Side-chain swaps in a nanobody against an N-acetyltransferase

The target, an N-acetyltransferase from Eubacteriales: MEWNVEENRLYSQEENGELIAEATFERKENGDININHVYVNPKMRGQSLADKTMKAMVDYLREEGCKATATCTYADSWFDKNKELCKDILSKYKEM

The starting nanobody, numbered sequentially along its chain: QVQLVETGGGSVQAGDSLTLSCAASERIDSFRVMGWYRQVPGKEREPVAALNLYFGYTNYADSVEGRFTISRDNAKNTMYLRMSSLKPEDTAVYYCAAHRRLRGLIYDSYWGQGTQVTVSS

Predicted complex (target, then binder):
Amino acid sequence: MEWNVEENRLYSQEENGELIAEATFERKENGDININHVYVNPKMRGQSLADKTMKAMVDYLREEGCKATATCTYADSWFDKNKELCKDILSKYKEM
Amino acid sequence: QVQLVETGGGSVQAGDSLTLSCAASERIDSFRVMGWYRQVPGKEREPVAALNLYFGYTNYADSVEGRFTISRDNAKNTMYLRMSSLKPEDTAVYYCAAHRRLRGLIYDSYWGQGTQVTVSS
């Protein structure tokens, strides 16, 4: 999948512009990123797109030298399940 | 073709301080992120410290936080890693890296050749 990055979102689109998947986030005052939403196109469910979105967010965090928290329930659970693999990018500061 | 050159490595004793330098062949404010990584033979290269040049924030590995400080001097095109209270566990080859974002999640990454830091008890 090809990922696009804007200041507060990471997303992937079909060639026709239809949104496939998206993570939205906000930068906290300490420089950490909080992931607040994960979207997967309902027409494309069953393709592990939420998991792929989180893996893209991990790549983004590593390339940007940033750490993350998650208020998004899916993202929070995903980080908990993947805690050892993500220890380098998980913030110990859960609040601003 | 970006070149990064690390200097400042060497052999020291536990408790000592050491400062690494990473000189870039072009302006460092053209990069998105610069950072330090280290590698012990037989293990994966691990991040030590990162400086996001766009946002200005720094991040550190838990094992070095409070002991190491990443900094920069734009006029000299140089990034630094000041390492204090060194431990034998800090023994590794230290690499500097710079990352330039091209588009989306596509970055160009540039690496130095590494400098050895050895900490004896």
């Amino acid at each position: 999948m090809e990922w696009n990055v804007e200041e507060n979102r990471l997303y992937s689109q079909e060639e026709n512009g239809e949104l496939i998947a998206e993570a939205t986030f906000e930068r906290k005052e300490n420089g950490d990123i909080n992931i607040n939403h994960v979207y997967v196109n309902p027409k494309m469910r069953g393709q592990s797109l939420a998991d792929k979105t989180m893996k893209a967010m991990v790549d983004y965090l590593r390339e940007e030298g940033c750490k993350a928290t998650a208020t998004c329930t899916y993202a929070d659970s995903w980080f908990d399940k993947n805690k050892e693999l993500c220890k380098d990018i998980l913030s110990k500061y859960k609040e601003m | 073709q970006v070149q990064l050159v690390e200097t400042g490595g060497g052999s020291v004793q536990a408790g000592d301080s050491l400062t690494l330098s990473c000189a870039a062949s072009e302006r460092i404010d053209s990069f998105r992120v610069m950072g330090w990584y280290r590698q012990v033979p037989g293990k994966e290269r691990e991040p030590v410290a990162a400086l996001n040049l766009y946002f200005g924030y720094t991040n550190y590995a838990d094992s070095v936080e409070g002991r190491f400080t990443i900094s920069r001097d734009n006029a000299k095109n140089t990034m630094y890693l000041r390492m204090s209270s060194l431990k034998p566990e800090d023994t590794a080859v230290y690499y500097c890296a710079a990352h330039r974002r091209l588009r989306g999640l596509i970055y160009d990454s540039y690496w130095g050749q590494g400098t050895q830091v050895t900490v004896s008890s």

All structures and binding changes here are computed predictions, not measurements.

Step 1. Q: In the starting design, our first reference, V33 in CDR1 packs against E64 on a target helix. Would V33R hurt the binder's predicted grip? A: Yes, severely. The arginine packs against the target's E63 and E64, forms a salt bridge with E63 and hydrogen-bonds to the backbone of R62 and E63. These contacts look favorable and do not explain the loss.

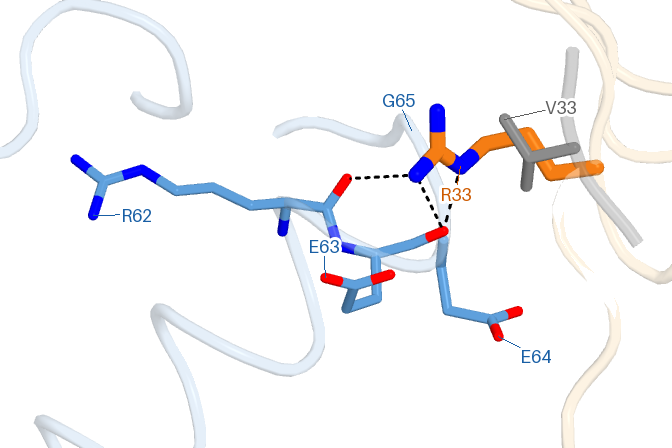
V33R near the target's R62, E63, E64 and G65, with the old side chain gray, the new one orange and target residues blue. Dashes in these pictures mark polar contacts in a single prediction; the description keeps to bonds found in a majority of the models.

Step 2. Q: The binder's R32, also in CDR1, packs against the target's E64 and forms a salt bridge with it. Is the R32F variant predicted to bind more tightly or more loosely than the reference? A: Far more loosely, and the model cannot place it reliably. Phenylalanine has no charge to offer the glutamate, so the missing salt bridge is a likely cause.

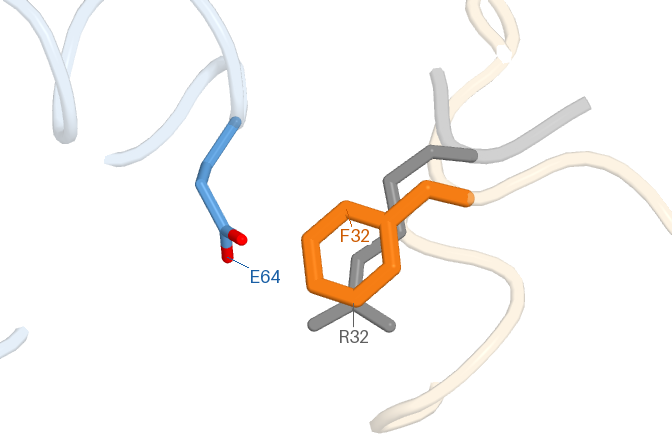
R32F beside the target's E64.

Step 3. Q: In CDR2, the binder's F55 rests against R27 on a target strand. Is F55Y worth pursuing for binding? A: Yes, it is predicted to bind better, and it becomes the reference. Tyrosine keeps the packing and adds a hydrogen bond to R27. The gain probably comes from retaining the ring while presenting a hydroxyl to a polar surface.

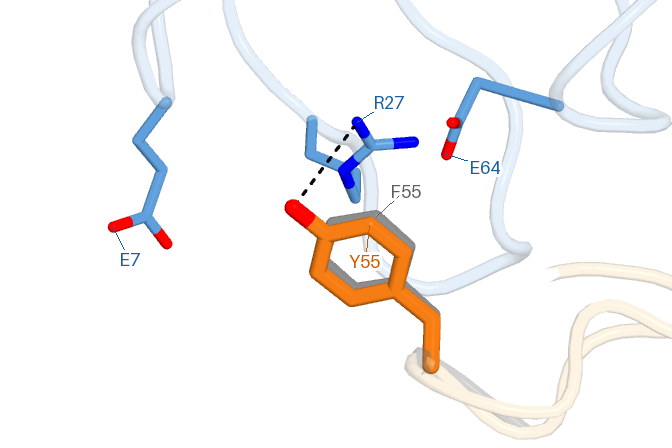
F55Y with the target's E7, R27 and E64.

Step 4. Q: The binder's Y55 now packs against the target's R27 and hydrogen-bonds to it. True or false: Y55E changes predicted binding very little. A: False; it deteriorates sharply. Glutamate might seem a natural partner for arginine, yet it only grazes R27, and the binder's R101 loses its packing on the target's V5. An opposite charge apparently cannot replace the ring's reach and broad face.

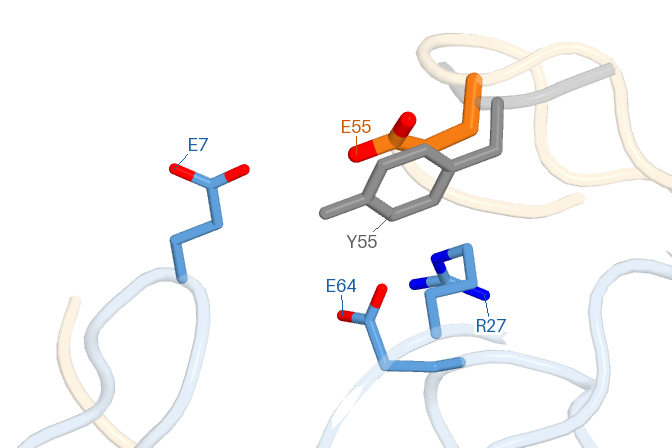
Y55E with the target's E7, R27 and E64.

Step 5. Q: Y57 in the binder's CDR2 lies against the target's strand residues R27 and G31. Is the Y57F variant predicted to bind less well than the reference? A: No, it binds better in the model and is carried forward. Phenylalanine packs against the target's G31 and loop residues G65 and C66, although the binder's Y55 loses its hydrogen bond to R27. Without a hydroxyl to accommodate, the ring may settle more easily against these small residues.

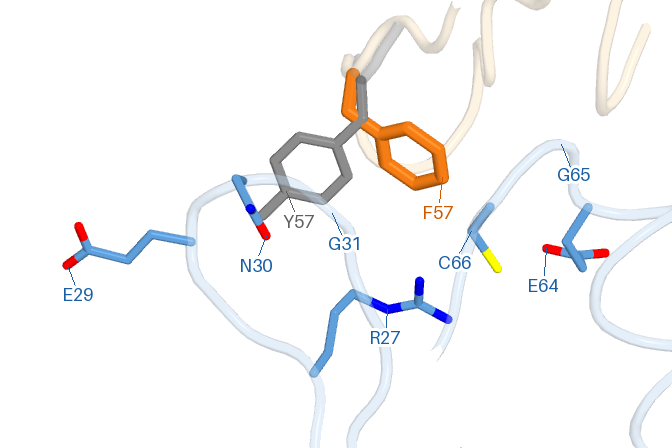
Y57F among the target's R27, E29, N30, G31, E64, G65 and C66.

Step 6. Q: In CDR3, the binder's R101 packs against the target's V5, while L105 nestles among the target's W3, V5, L10, A56 and Y60. Would R101I together with L105A hurt the predicted grip? A: Yes, greatly, and no dependable bound arrangement emerges. Alanine probably leaves this hydrophobic pocket underfilled, and isoleucine lacks arginine's length and charge, but the effects cannot be separated.

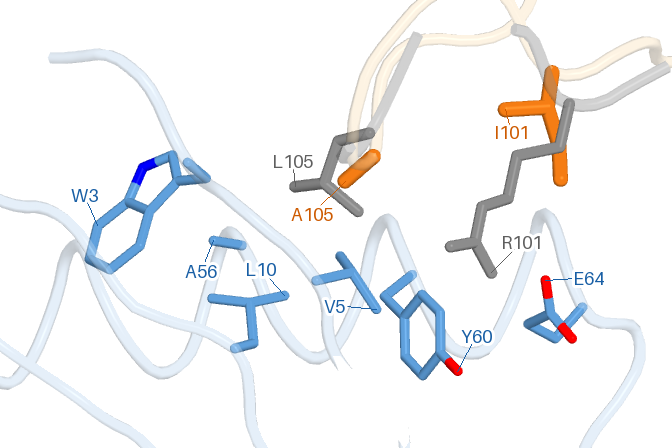
R101I and L105A with the target's W3, V5, L10, A56, Y60 and E64.

Step 7. Q: The binder's R32 pairs with the target's E64, and Y107 in CDR3 hydrogen-bonds to E64 while packing against E63. With R32W and Y107N, is predicted binding tighter or looser? A: Much looser, with the nanobody's placement uncertain. Tryptophan cannot form the salt bridge, and asparagine is much shorter than tyrosine. Either swap could undermine the hold on this acidic patch.

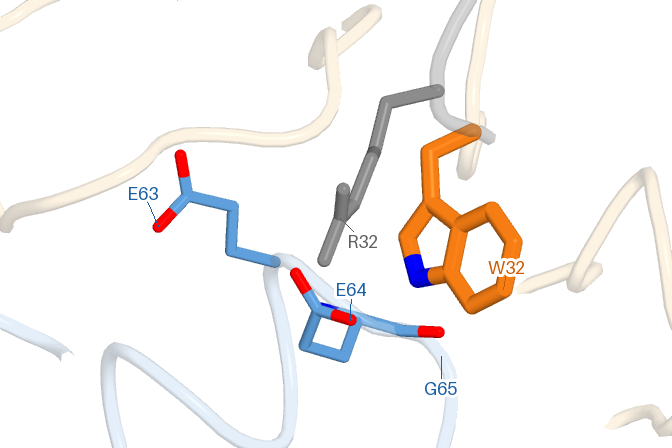
R32W near the target's E63, E64 and G65.

Step 8. Q: The binder's F57 covers the target's G31, G65 and C66. Is F57S worth pursuing for binding? A: No, predicted binding is worse. Serine makes only glancing contact with G31. Glycines leave the target's backbone exposed, and a broad ring probably covers that surface in a way a small polar side chain cannot.

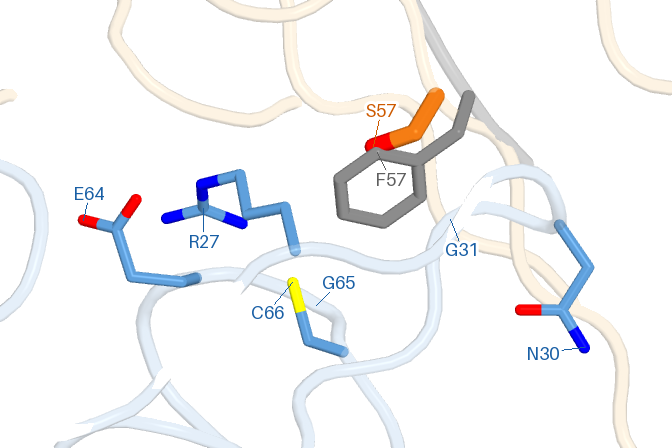
F57S among the target's R27, N30, G31, E64, G65 and C66.

Step 9. Q: The binder's V33 sits against the target's E64, and its R101 against the target's V5. True or false: combining V33E and R101K changes predicted binding very little. A: False; it falls steeply, and the model finds no convincing complex. A glutamate at position 33 is likely to be repelled by the target's E63 and E64. Lysine preserves the charge at 101, but its effect is not tested alone.

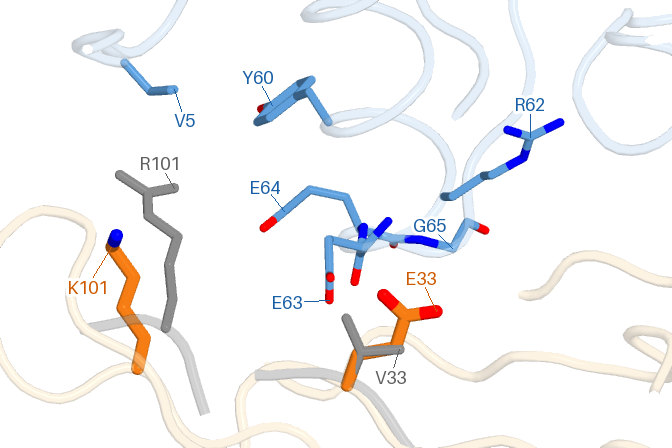
V33E and R101K, laid onto the earlier design's pose, with the target's V5, Y60, R62, E63, E64 and G65.

Step 10. Q: The binder's Y55 packs against the target's R27, and F57 against G31, G65 and C66. Is a variant with Y55L and F57L predicted to bind less well than the reference? A: Yes, far less well. L55 still meets R27, but L57 keeps only G31. Hydrophobicity alone seems insufficient where flat rings lay, though the loss cannot be assigned to either swap.

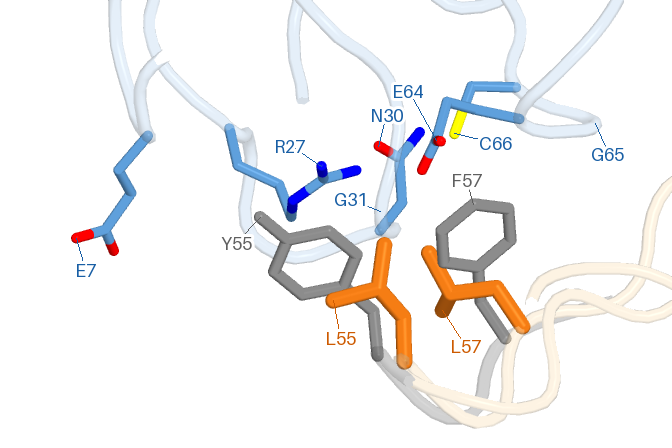
Y55L and F57L with the target's E7, R27, N30, G31, E64, G65 and C66.

Step 11. Q: N59 in the binder's CDR2 hydrogen-bonds to the backbone of the target's G65 and packs against K67, while H99 in CDR3 just brushes the target's E63. Would N59S with H99N hurt the predicted grip? A: No, it improves it, and this variant becomes the reference. S59 keeps the bond to G65 but gives up the K67 packing. N99 hydrogen-bonds to both the backbone and the side chain of E63. Those new bonds are a plausible source of the gain, although neither swap is tried alone.

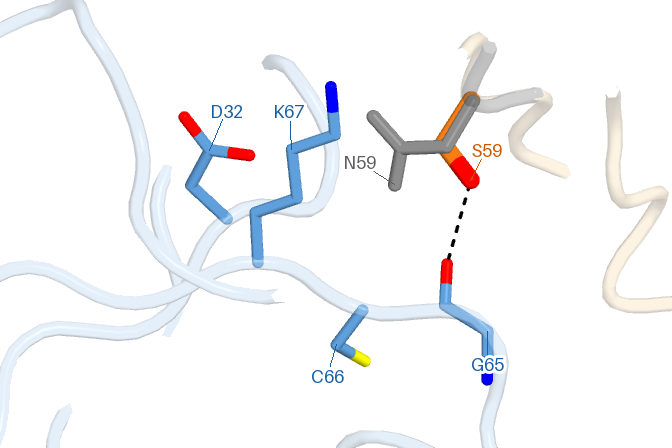
N59S with the target's D32, G65, C66 and K67.

Step 12. Q: The binder's V33 packs against the target's E64, and N52 in CDR2 hydrogen-bonds to that glutamate's side chain and backbone. Do V33K and N52H together make a tighter or a looser binder in the model? A: A far looser one. K33 packs against E64 and bonds to the backbone of E63. H52 touches G65 and keeps the backbone bond to E64, but loses the side-chain bond. Nearby, the binder's Y55 trades its bond to the target's E7 for one to the target's Y60, and F57 leaves G65 and C66. The larger side chains may be displacing CDR2.

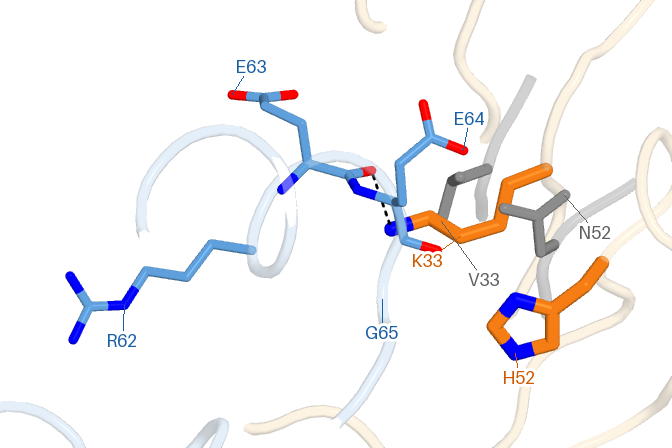
V33K and N52H near the target's R62, E63, E64 and G65.

Step 13. Q: The reference still has V33 against the target's E64. Is V33I worth pursuing for binding? A: No, predicted binding is much worse. Isoleucine also packs against E64, but the binder's R101 loses a hydrogen bond to the backbone of the target's V5, and the binder's D62 switches its salt bridge from the target's K67 to K92. Since arginine fares badly here too, there may be no room for anything larger than valine.

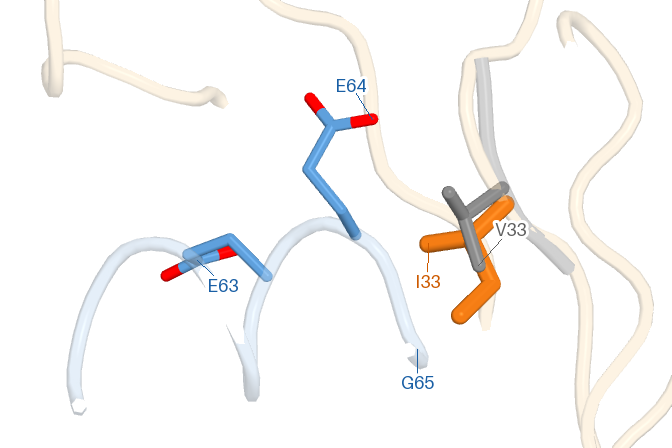
V33I beside the target's E63, E64 and G65.

Step 14. Q: The binder's N99 hydrogen-bonds to the backbone and side chain of the target's E63. True or false: N99D changes predicted binding very little. A: False; it drops sharply, and the model gives no trustworthy pose. Aspartate has nearly the same shape, but it lacks the amide's hydrogen-bond donor and would probably repel E63.

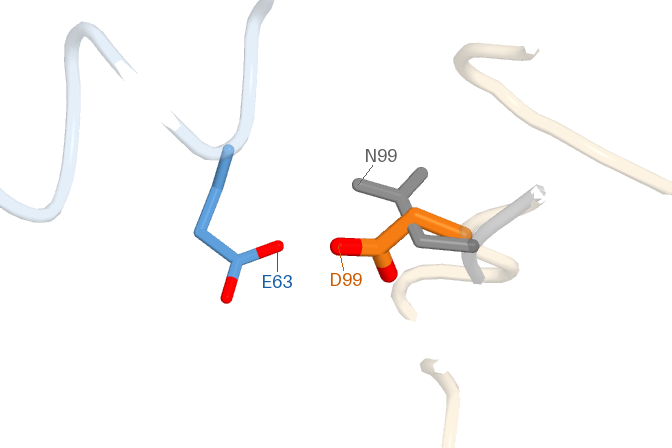
N99D, laid onto the earlier design's pose, beside the target's E63.

Step 15. Q: Starting again from the binder's N99, bonded to the target's E63, is the N99S variant predicted to bind less well? A: Yes, much less well, again without a reliable placement. Serine is neutral, so repulsion cannot account for both losses at this position. It is probably too short to reproduce the amide's bonds.

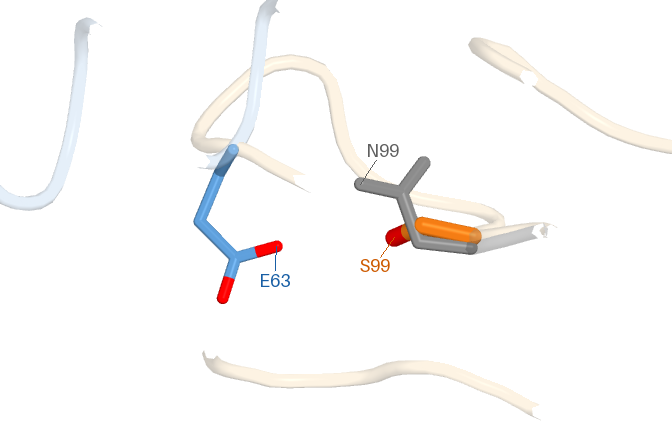
N99S, laid onto the earlier design's pose, beside the target's E63.

Step 16. Q: In the current reference, the binder's Y55 packs against and hydrogen-bonds to the target's E7 and R27. Would Y55P hurt the predicted grip? A: Yes, badly. Proline keeps only the R27 packing, and the binder's N52, S59 and Y60 lose hydrogen bonds to the target's E64, G65 and K67, respectively. The binder's R101 gains a salt bridge with E64, but its R32 comes close to the like-charged R27. Besides removing the aromatic ring, proline may distort CDR2.

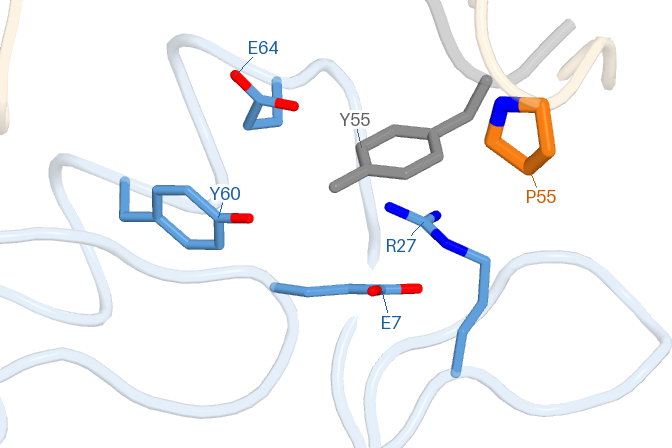
Y55P with the target's E7, R27, Y60 and E64.

Step 17. Q: The binder's R32 retains its packing and salt bridge with the target's E64. Is R32S predicted to bind more tightly or more loosely? A: Far more loosely. Serine makes no lasting contact with the target. The binder's R101 pairs with E64 instead, Y55 loses its bond to E7, and F57 slides from G65 and C66 toward R27 and N30. With both small and bulky neutral replacements faring poorly, arginine's charge and reach are probably what count.

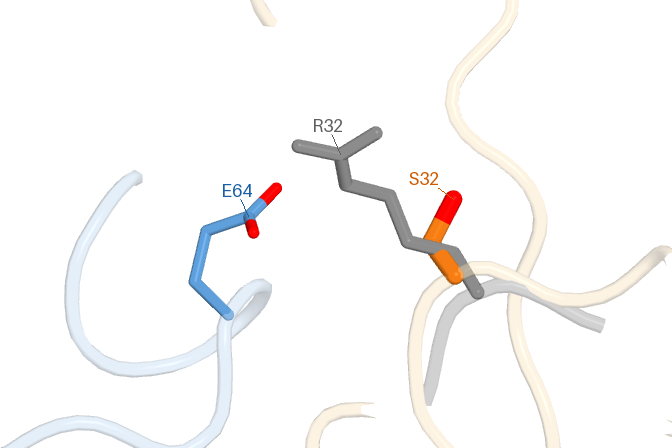
R32S beside the target's E64.

The best design is the reference from step 11, carrying F55Y, Y57F, N59S and H99N. It is predicted to bind far better than the starting nanobody, with a confidently modelled interface.

Its sequence: QVQLVETGGGSVQAGDSLTLSCAASERIDSFRVMGWYRQVPGKEREPVAALNLYYGFTSYADSVEGRFTISRDNAKNTMYLRMSSLKPEDTAVYYCAANRRLRGLIYDSYWGQGTQVTVSS

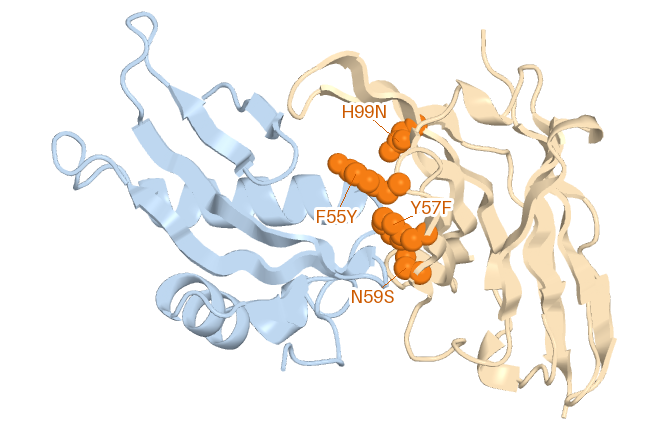
The final complex, with the target pale blue, the binder pale orange and the side chains that differ from the start as orange spheres.

The predictions favor a binder that closely surrounds the target's acidic E63 and E64. On the binder, that means a long, positive arginine at 32, a compact valine at 33 and a neutral asparagine amide at 99, supported by hydrogen bonds from N52 and Y107.

Beside this patch, they favor aromatic rings: tyrosine at binder position 55, whose hydroxyl suits the target's E7 and R27, and phenylalanine at 57, over the target's G31, G65 and C66. Serine at 59 is enough to keep the backbone bond to G65. The binder's L105 fills the hydrophobic pocket around the target's W3, V5, L10, A56 and Y60, with R101 alongside at V5, though these two binder positions are changed only in paired swaps.

The predictions disfavor removing the charge at binder position 32, enlarging 33, shortening 99, replacing the rings at 55 and 57 with non-aromatic side chains, or placing an acid next to the target's E63 and E64. Extra contacts are not enough in themselves, and even a swap as conservative as V33I can bring a large predicted loss.